User: The target is the protein component of ribonuclease P from Candidatus Firestonebacteria, and the binder is a nanobody. Where do they meet?

Target sequence: MIDSLTSNEVKKLFEKGKRIRGRDISLIIGESGSGHFRFAVLPAKVKPAVKRNAVRRAVREAVRNLREELPKKKTAAIITSEKILKKSKEEILSIVKKMFTESGLL

Starting nanobody: EVQLVESGGGLVQPGGSLRLSCAASGYTSEMVFAGWYRQAPGKGREFVAAINNDGDAFYADSVKGRFTISRDNSKNTVYLQMNSLRAEDTAVYYCAAESDDDDGGHYWGQGTQVTVSS

Backbone model:
């Protein structure tokens, strides 16, 4: 899995992305041409760089724990807020896993 | 509800420049992605550029090196600086955005005409 999106993947997200909304995170699901699952974490309404990076690290860890189950032909934009930082690692993993299951990634 | 309003279109000579703006208004939402598409008469809508809320920019090959997308989060506004314009850049340019609001927003603006003609 790769923690970045190409311009073609961003194009496909805007054109044809499947949008799934959740209480704690939201997803936009697209297609990957790279042979890897690719994703980006987009912290919404989080201004300080330290907090933005903390949100990205917390969500990336949850995605990493699901690595072996993730489809190689898909991309995801993962939208969340700094409120995710109030949750434990186990809670974040559960949230991500639930949303990935509902979206068909798992 | 988020509204996207484009401005800055117009008539320009080949080799000229224009700067498009896209302002978001409504409930206080953040554009987590924002971008530009264009549509020439009789053609399908074509991706031009996008920018995420970290400032990472993404471009179509046809505009790379000539166009620059940017954003000003304090004004909730996205810009497209278009340089070295060509006749084939003639199109209606549409702003699009993905919002973090509760209404699950993928929003489009009304479009602004860009015409490149001598």
């Amino acid at each position: 899995m790769i923690d970045s999106l190409t311009s073609n993947e961003v194009k496909k997200l805007f054109e044809k992305g499947k949008r799934i909304r959740g209480r704690d995170i939201s997803l936009i699901i697209g297609e990957s041409g790279s042979g890897h699952f690719r994703f980006a974490v987009l912290p919404a309404k989080v201004k300080p760089a330290v907090k933005r990076n903390a949100v990205r690290r917390a969500v990336r860890e949850a995605v990493r724990n699901l690595r072996e189950e993730l489809p190689k032909k898909k991309t995801a934009a993962i939208i969340t807020s700094e409120k995710i930082l109030k949750k434990s690692k186990e809670e974040i993993l559960s949230i991500v896993k639930k949303m990935f299951t509902e979206s068909g990634l798992l | 509800e988020v509204q996207l309003v484009e401005s800055g279109g117009g008539l320009v000579q080949p080799g000229g420049s224009l700067r498009l703006s896209c302002a978001a208004s409504g409930y206080t939402s953040e554009m987590v992605f924002a971008g530009w598409y264009r549509q020439a008469p009789g053609k399908g809508r074509e991706f031009v550029a996008a920018i995420n809320n970290d400032g990472d920019a993404f471009y179509a090959d046809s505009v790379k090196g000539r166009f620059t997308i940017s954003r000003d989060n304090s004004k909730n506004t996205v810009y497209l600086q278009m340089n070295s314009l060509r006749a084939e850049d003639t199109a209606v340019y549409y702003c699009a955005a993905e919002s973090d609001d509760d209404d699950g927003g993928h929003y489009w603006g009304q479009g602004t005409q860009v015409t490149v003609s001598s």

Expert: The site spans a target helix carrying Val10, Leu13 and Phe14 and strands carrying Ile28 and Leu42, bordered by Arg19, Arg21, Lys45, Arg52 and Arg56. Numbering is sequential along each chain, not an antibody scheme. Every structure and outcome here is a model's prediction, not an experimental finding.

User: Starting from this nanobody as the current lead, do E30S and F33V improve binding, or are they a liability?

Expert: They're a major predicted liability, leaving no reliable pose. In CDR1, Glu30 hydrogen-bonds to the backbone of target Lys45, and Phe33 rests against target Val10, Phe14 and Leu42. Smaller side chains may fall short at either spot.

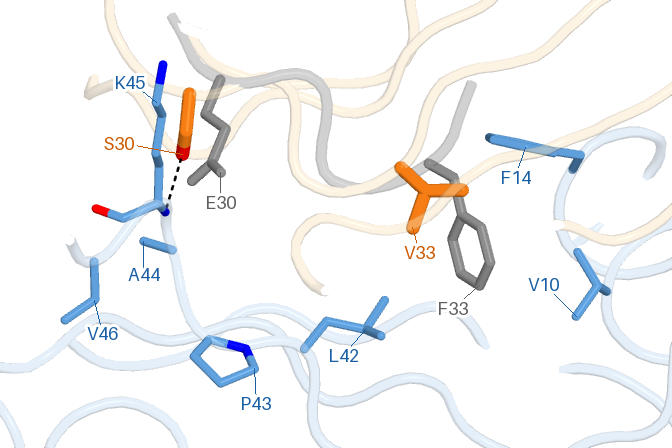
E30S and F33V near target Val10, Phe14, Leu42 and Lys45, with old side chains gray, new ones orange and target residues blue. Throughout, dashed lines are the polar contacts of just the one model drawn; some don't hold up in repeat predictions, and the text doesn't count them.

User: Is the variant with N53H, D54N and F58L an improvement or a regression?

Expert: A large predicted regression, with no trustworthy placement. In the lead's CDR2, Asn53 hydrogen-bonds to target Pro43 and Arg52, Asp54 forms salt bridges with Arg52 and Arg56, and Phe58 covers target Ser7 and Val10. This variant can't separate their effects.

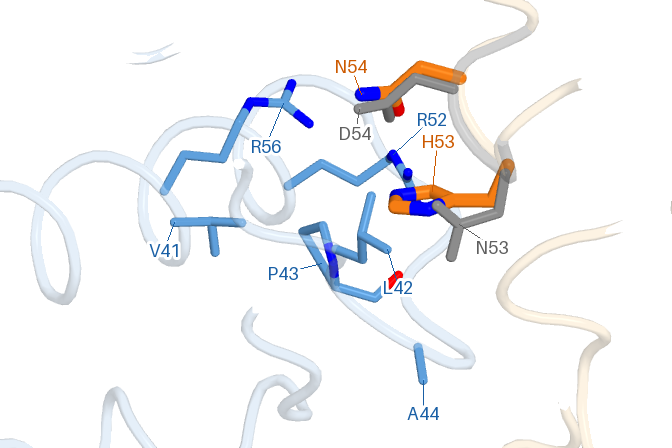
N53H and D54N near target Pro43, Arg52 and Arg56, overlaid on the lead's pose.

User: Is binding worse or better with N53Q, Y59L and D102G?

Expert: Far worse, in the prediction, and the pose is uncertain. Binder Tyr59 and Asp102 bond to target Ser7 and Arg21 through backbone, which the new residues could still offer. Glutamine may overshoot Asn53's partners, but that is conjecture.

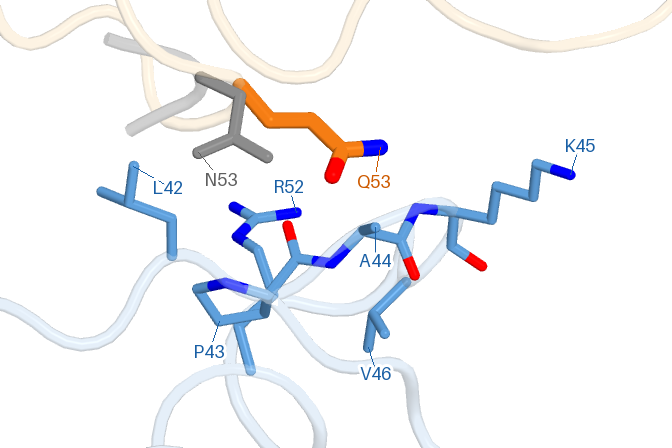
N53Q beside target Pro43 and Arg52.

User: Do S29F, F33Q and D54F impair binding?

Expert: Yes, predicted binding is severely impaired, with no dependable pose. Binder Ser29 only grazes target Lys45. A polar glutamine in Phe33's hydrophobic seat is a plausible cause, though the ring replacing Asp54 could contribute.

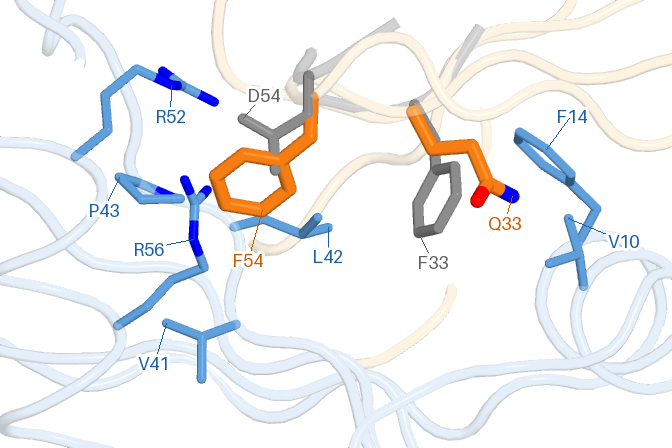
F33Q and D54F near target Phe14, Leu42 and Arg56, overlaid on the lead's pose.

User: Are N53S, A97T and D103W bad news for binding?

Expert: Yes, very bad news computationally: the model can't place the binder reliably. In CDR3, Ala97 and Asp103 merely brush target Phe14 and Arg21. Serine may be too short for Asn53's hydrogen bonds, or the larger residues may disturb CDR3.

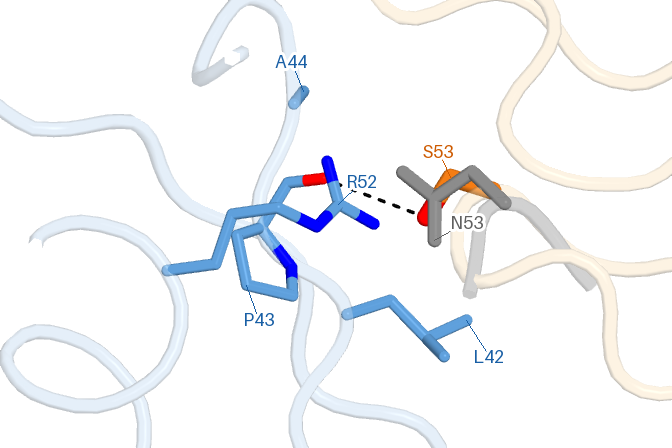
N53S beside target Pro43 and Arg52.

User: Does G104E help, or is it a liability?

Expert: Neither; it's predicted to be about neutral. Gly104 in CDR3 skims target Arg21, and glutamate finds no lasting partner, so its charge apparently goes unused. Binder Val32 loses touch with target Ala44. The lead stays.

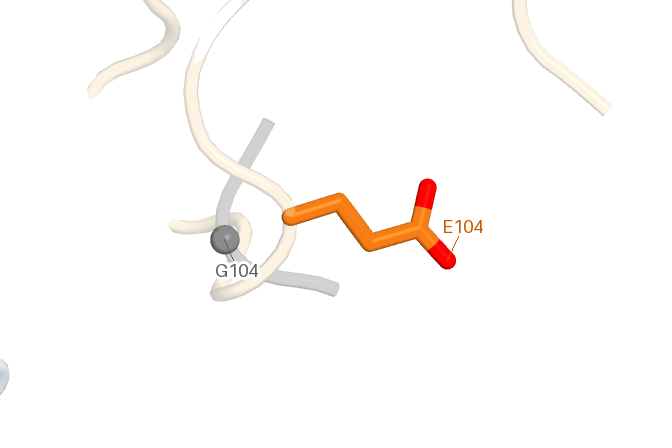
G104E with the old binder overlaid on the new pose, and no target residue near enough to draw.

User: Is F58L alone an improvement or a regression?

Expert: A steep predicted regression, without a credible pose. Binder Phe58 lies against target Ser7 and Val10. Leucine is also hydrophobic, so the ring's broad, flat shape probably matters. This swap could by itself explain the earlier variant containing it.

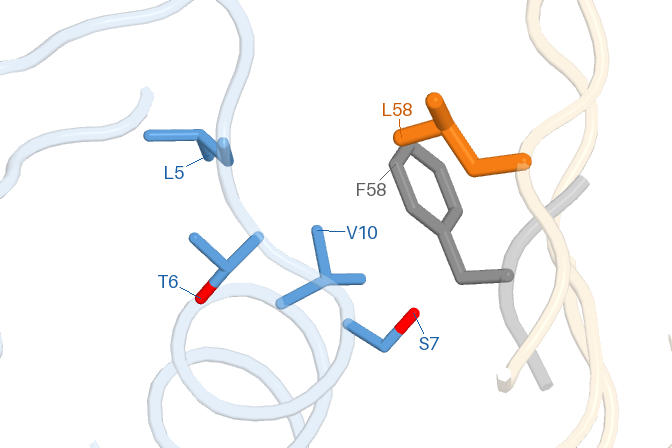
F58L beside target Ser7 and Val10.

User: Is binding worse or better with F33Y, N53L and D100E?

Expert: Much worse, the model predicts, with no settled pose. Tyrosine brings a hydroxyl into Phe33's nonpolar surroundings, leucine lacks Asn53's hydrogen-bonding amide, and glutamate lengthens Asp100, which pairs with target Lys45. Any could be responsible.

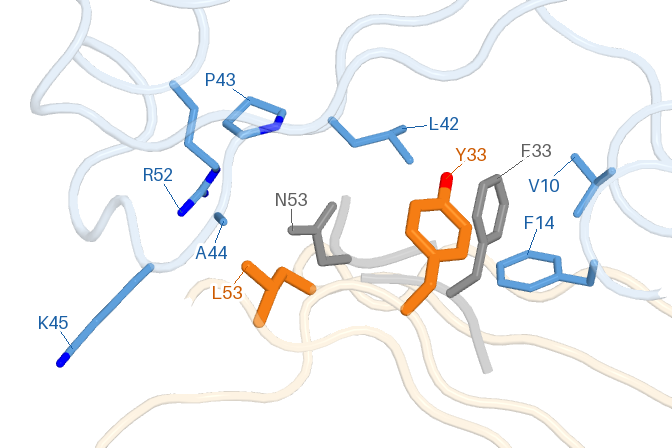
F33Y and N53L near target Phe14, Leu42, Pro43 and Arg52.

User: Do D54A, S99A and G104Y impair binding?

Expert: Yes, heavily, by prediction, and the placement is unreliable. Alanine gives up Asp54's salt bridges and offers little surface in return. Binder Ser99 and Gly104 hardly reach target Arg21, though changing them might reshape CDR3.

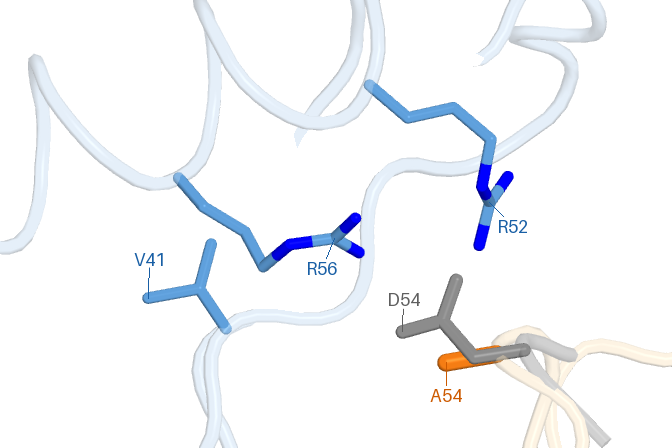
D54A near target Arg52 and Arg56, overlaid on the lead's pose.

User: Are F58S and G104Y bad news?

Expert: Yes, predicted binding falls sharply, and no convincing pose emerges. Serine removes the ring over target Ser7 and Val10, which fits the leucine result, although the tyrosine may also cost something.

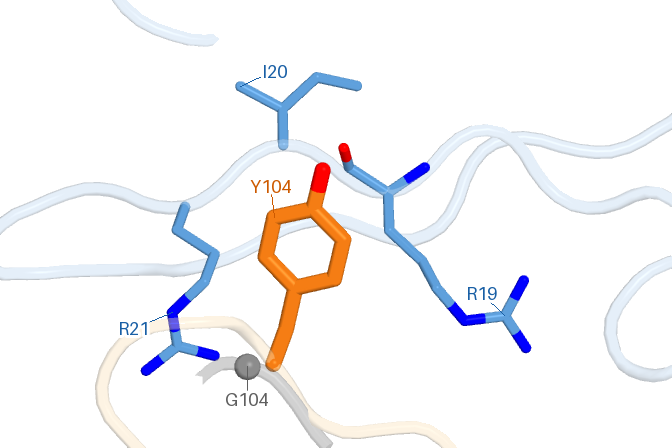
G104Y near target Arg19 and Arg21, overlaid on the lead's pose.

User: Do F33H and D102T improve binding, or are they a liability?

Expert: They're a serious predicted liability, leaving the pose in doubt. Histidine is smaller and more polar than Phe33, so it may suit target Val10, Phe14 and Leu42 poorly. Threonine could also shift Asp102's backbone bond to target Arg21.

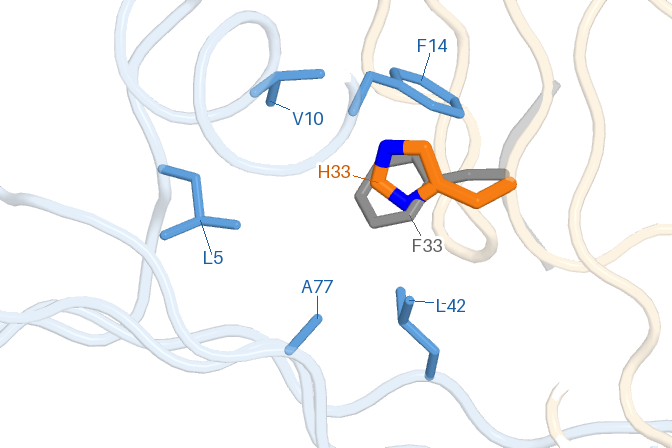
F33H near target Val10, Phe14 and Leu42, overlaid on the lead's pose.

User: Is F58L with G104M an improvement or a regression?

Expert: A large predicted regression, with no reliable placement. Losing the ring against target Val10 is already that costly alone, and methionine at the peripheral Gly104 doesn't rescue it.

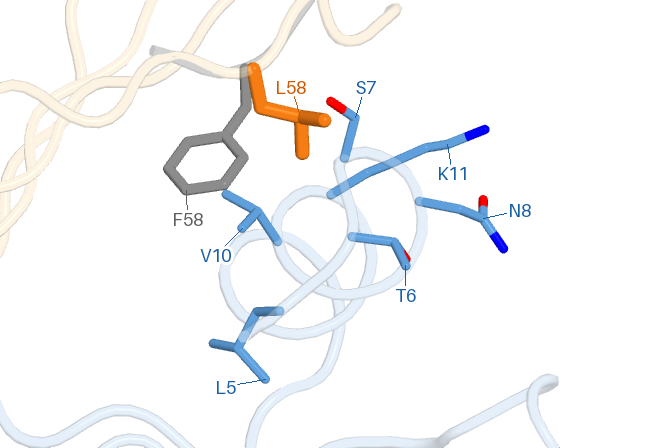
F58L near target Ser7 and Val10, overlaid on the lead's pose.

User: Is binding worse or better with E98I?

Expert: Far better, in the prediction, and this variant becomes the current lead. Glu98 in CDR3 forms a salt bridge with target Arg19 but also sits against Ile28. Isoleucine gives up that bridge and nestles against both Phe14 and Ile28, suggesting this spot prefers a hydrocarbon to a charge. Binder Tyr37 also gains a hydrogen bond to target Glu15, while Val32 leaves target Ala44.

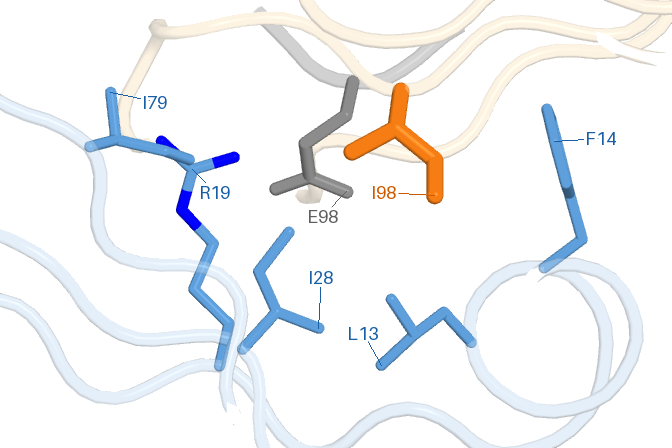
E98I among target Phe14, Arg19 and Ile28.

User: Do A34M and F58Y impair binding of the new lead?

Expert: No, they improve predicted binding, and both carry forward. Binder Met34, like the alanine, only grazes target Phe14. Tyr58 keeps the ring against target Ser7 and Val10 and also reaches Thr6. That extra reach may help, but neither swap is tested alone.

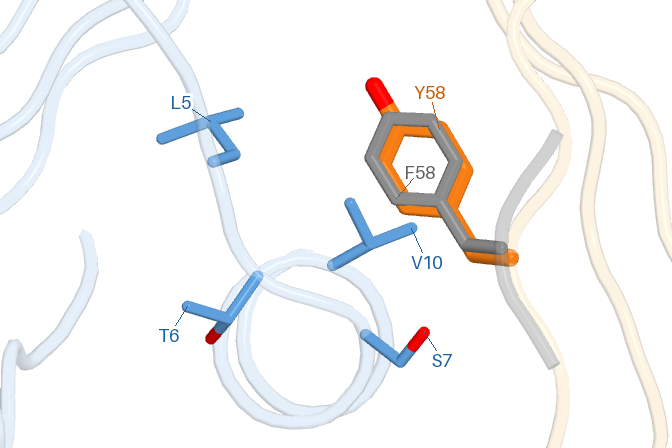
F58Y beside target Thr6, Ser7 and Val10.

User: Are D54I, D100V and G104P bad news?

Expert: No, the prediction is good news, and this becomes the current lead. Ile54 trades a salt bridge with target Arg52 for contact with Leu42 and Arg56. Val100 leaves target Arg19, Ala44 and Lys45 for Ser26 and Ile28. Pro104 just brushes target Arg19 and may stiffen CDR3. Binder Phe33 now reaches target Ile28 and Ala77, and Ile98 reaches Leu13, though some peripheral contacts go. Better hydrophobic burial probably outweighs the lost salt bridges, but no single swap can be credited.

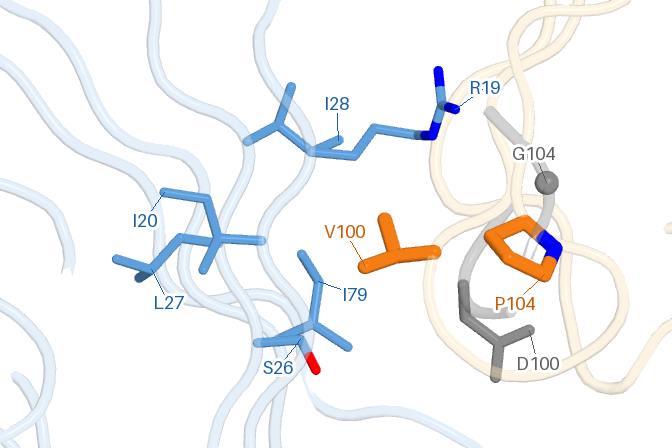
D100V and G104P near target Arg19, Ser26 and Ile28, with the old binder overlaid on the new pose.

User: Does I98M improve binding, or is it a liability?

Expert: It's a predicted liability, so Ile98 stays. Methionine keeps target Phe14, Arg19 and Ile28 but loses Leu13, and binder Phe33 slips off Leu13 and Ala77. New CDR3 backbone bonds to Arg19 don't compensate. Branched isoleucine seems to fit more snugly than flexible methionine.

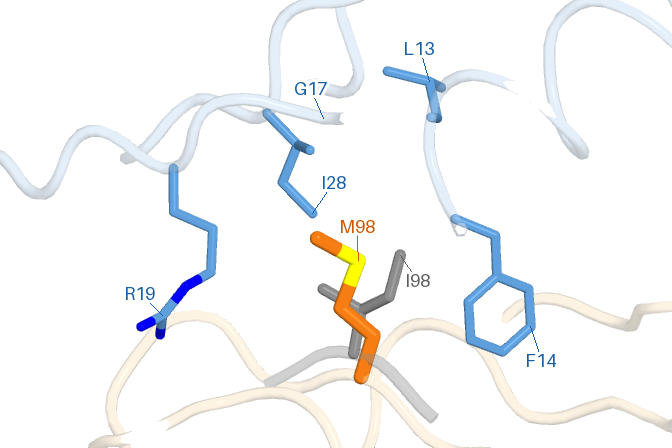
I98M among target Leu13, Phe14, Arg19 and Ile28.

User: Is F33L with I54R an improvement or a regression?

Expert: A large predicted regression. Leu33 keeps target Val10 and Phe14 but loses Leu13, Ile28, Leu42 and Ala77. Arg54 hydrogen-bonds to the backbone of target Val41, yet abandons Leu42 and brings positive charge close to Arg56. An underfilled pocket and repulsion may both contribute.

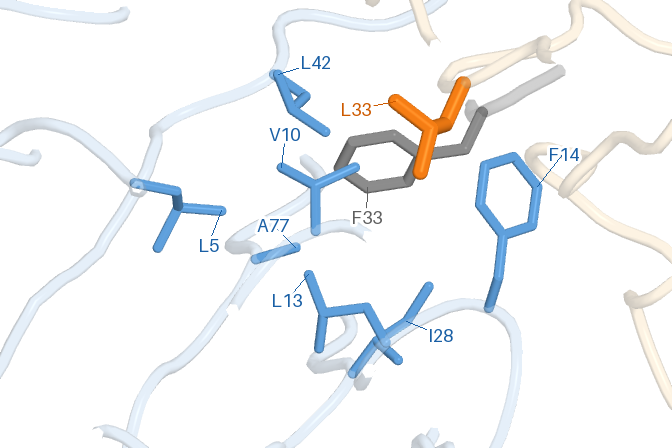
F33L among target Val10, Leu13, Phe14, Ile28, Leu42 and Ala77.

User: Is binding worse or better with S29E and G35S?

Expert: Far worse, by prediction, with no dependable pose. Binder Ser29 and Gly35 scarcely touch target Lys45 and Phe14, so the contacts don't explain it.

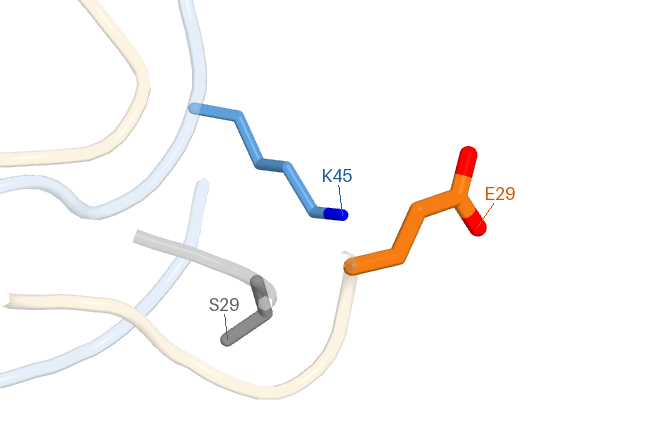
S29E beside target Lys45.

User: Which design is best overall?

Expert: The one carrying A34M, D54I, F58Y, E98I, D100V and G104P. It is predicted to bind far better than the start, with a confidently modelled interface.

Final nanobody: EVQLVESGGGLVQPGGSLRLSCAASGYTSEMVFMGWYRQAPGKGREFVAAINNIGDAYYADSVKGRFTISRDNSKNTVYLQMNSLRAEDTAVYYCAAISVDDDPGHYWGQGTQVTVSS

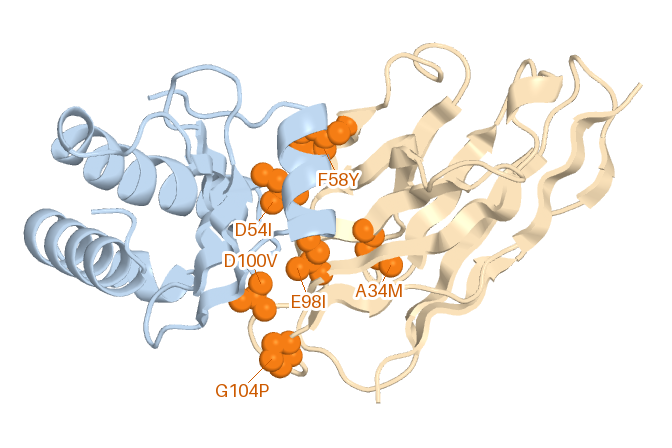
The final complex, target pale blue and binder pale orange, with side chains that differ from the start as orange spheres.

User: What does this target want from a binder?

Expert: The predictions favor covering its hydrophobic patch around Val10, Leu13, Phe14, Ile28 and Leu42, despite the basic border. On the binder, that means phenylalanine at 33, isoleucine at 98 and an aromatic ring at 58. Branched hydrophobic residues at 54 and 100 also look suitable, though they arrive together. Around the edge, binder Glu30, Tyr37, Asn53, Tyr59, Asp101 and His106 supply hydrogen bonds.

The predictions argue against leucine at 58, glutamate or methionine at 98, and probably positive charge at 54. Every variant replacing Phe33 or Asn53 fares far worse, so both seem worth keeping, although neither is ever changed alone.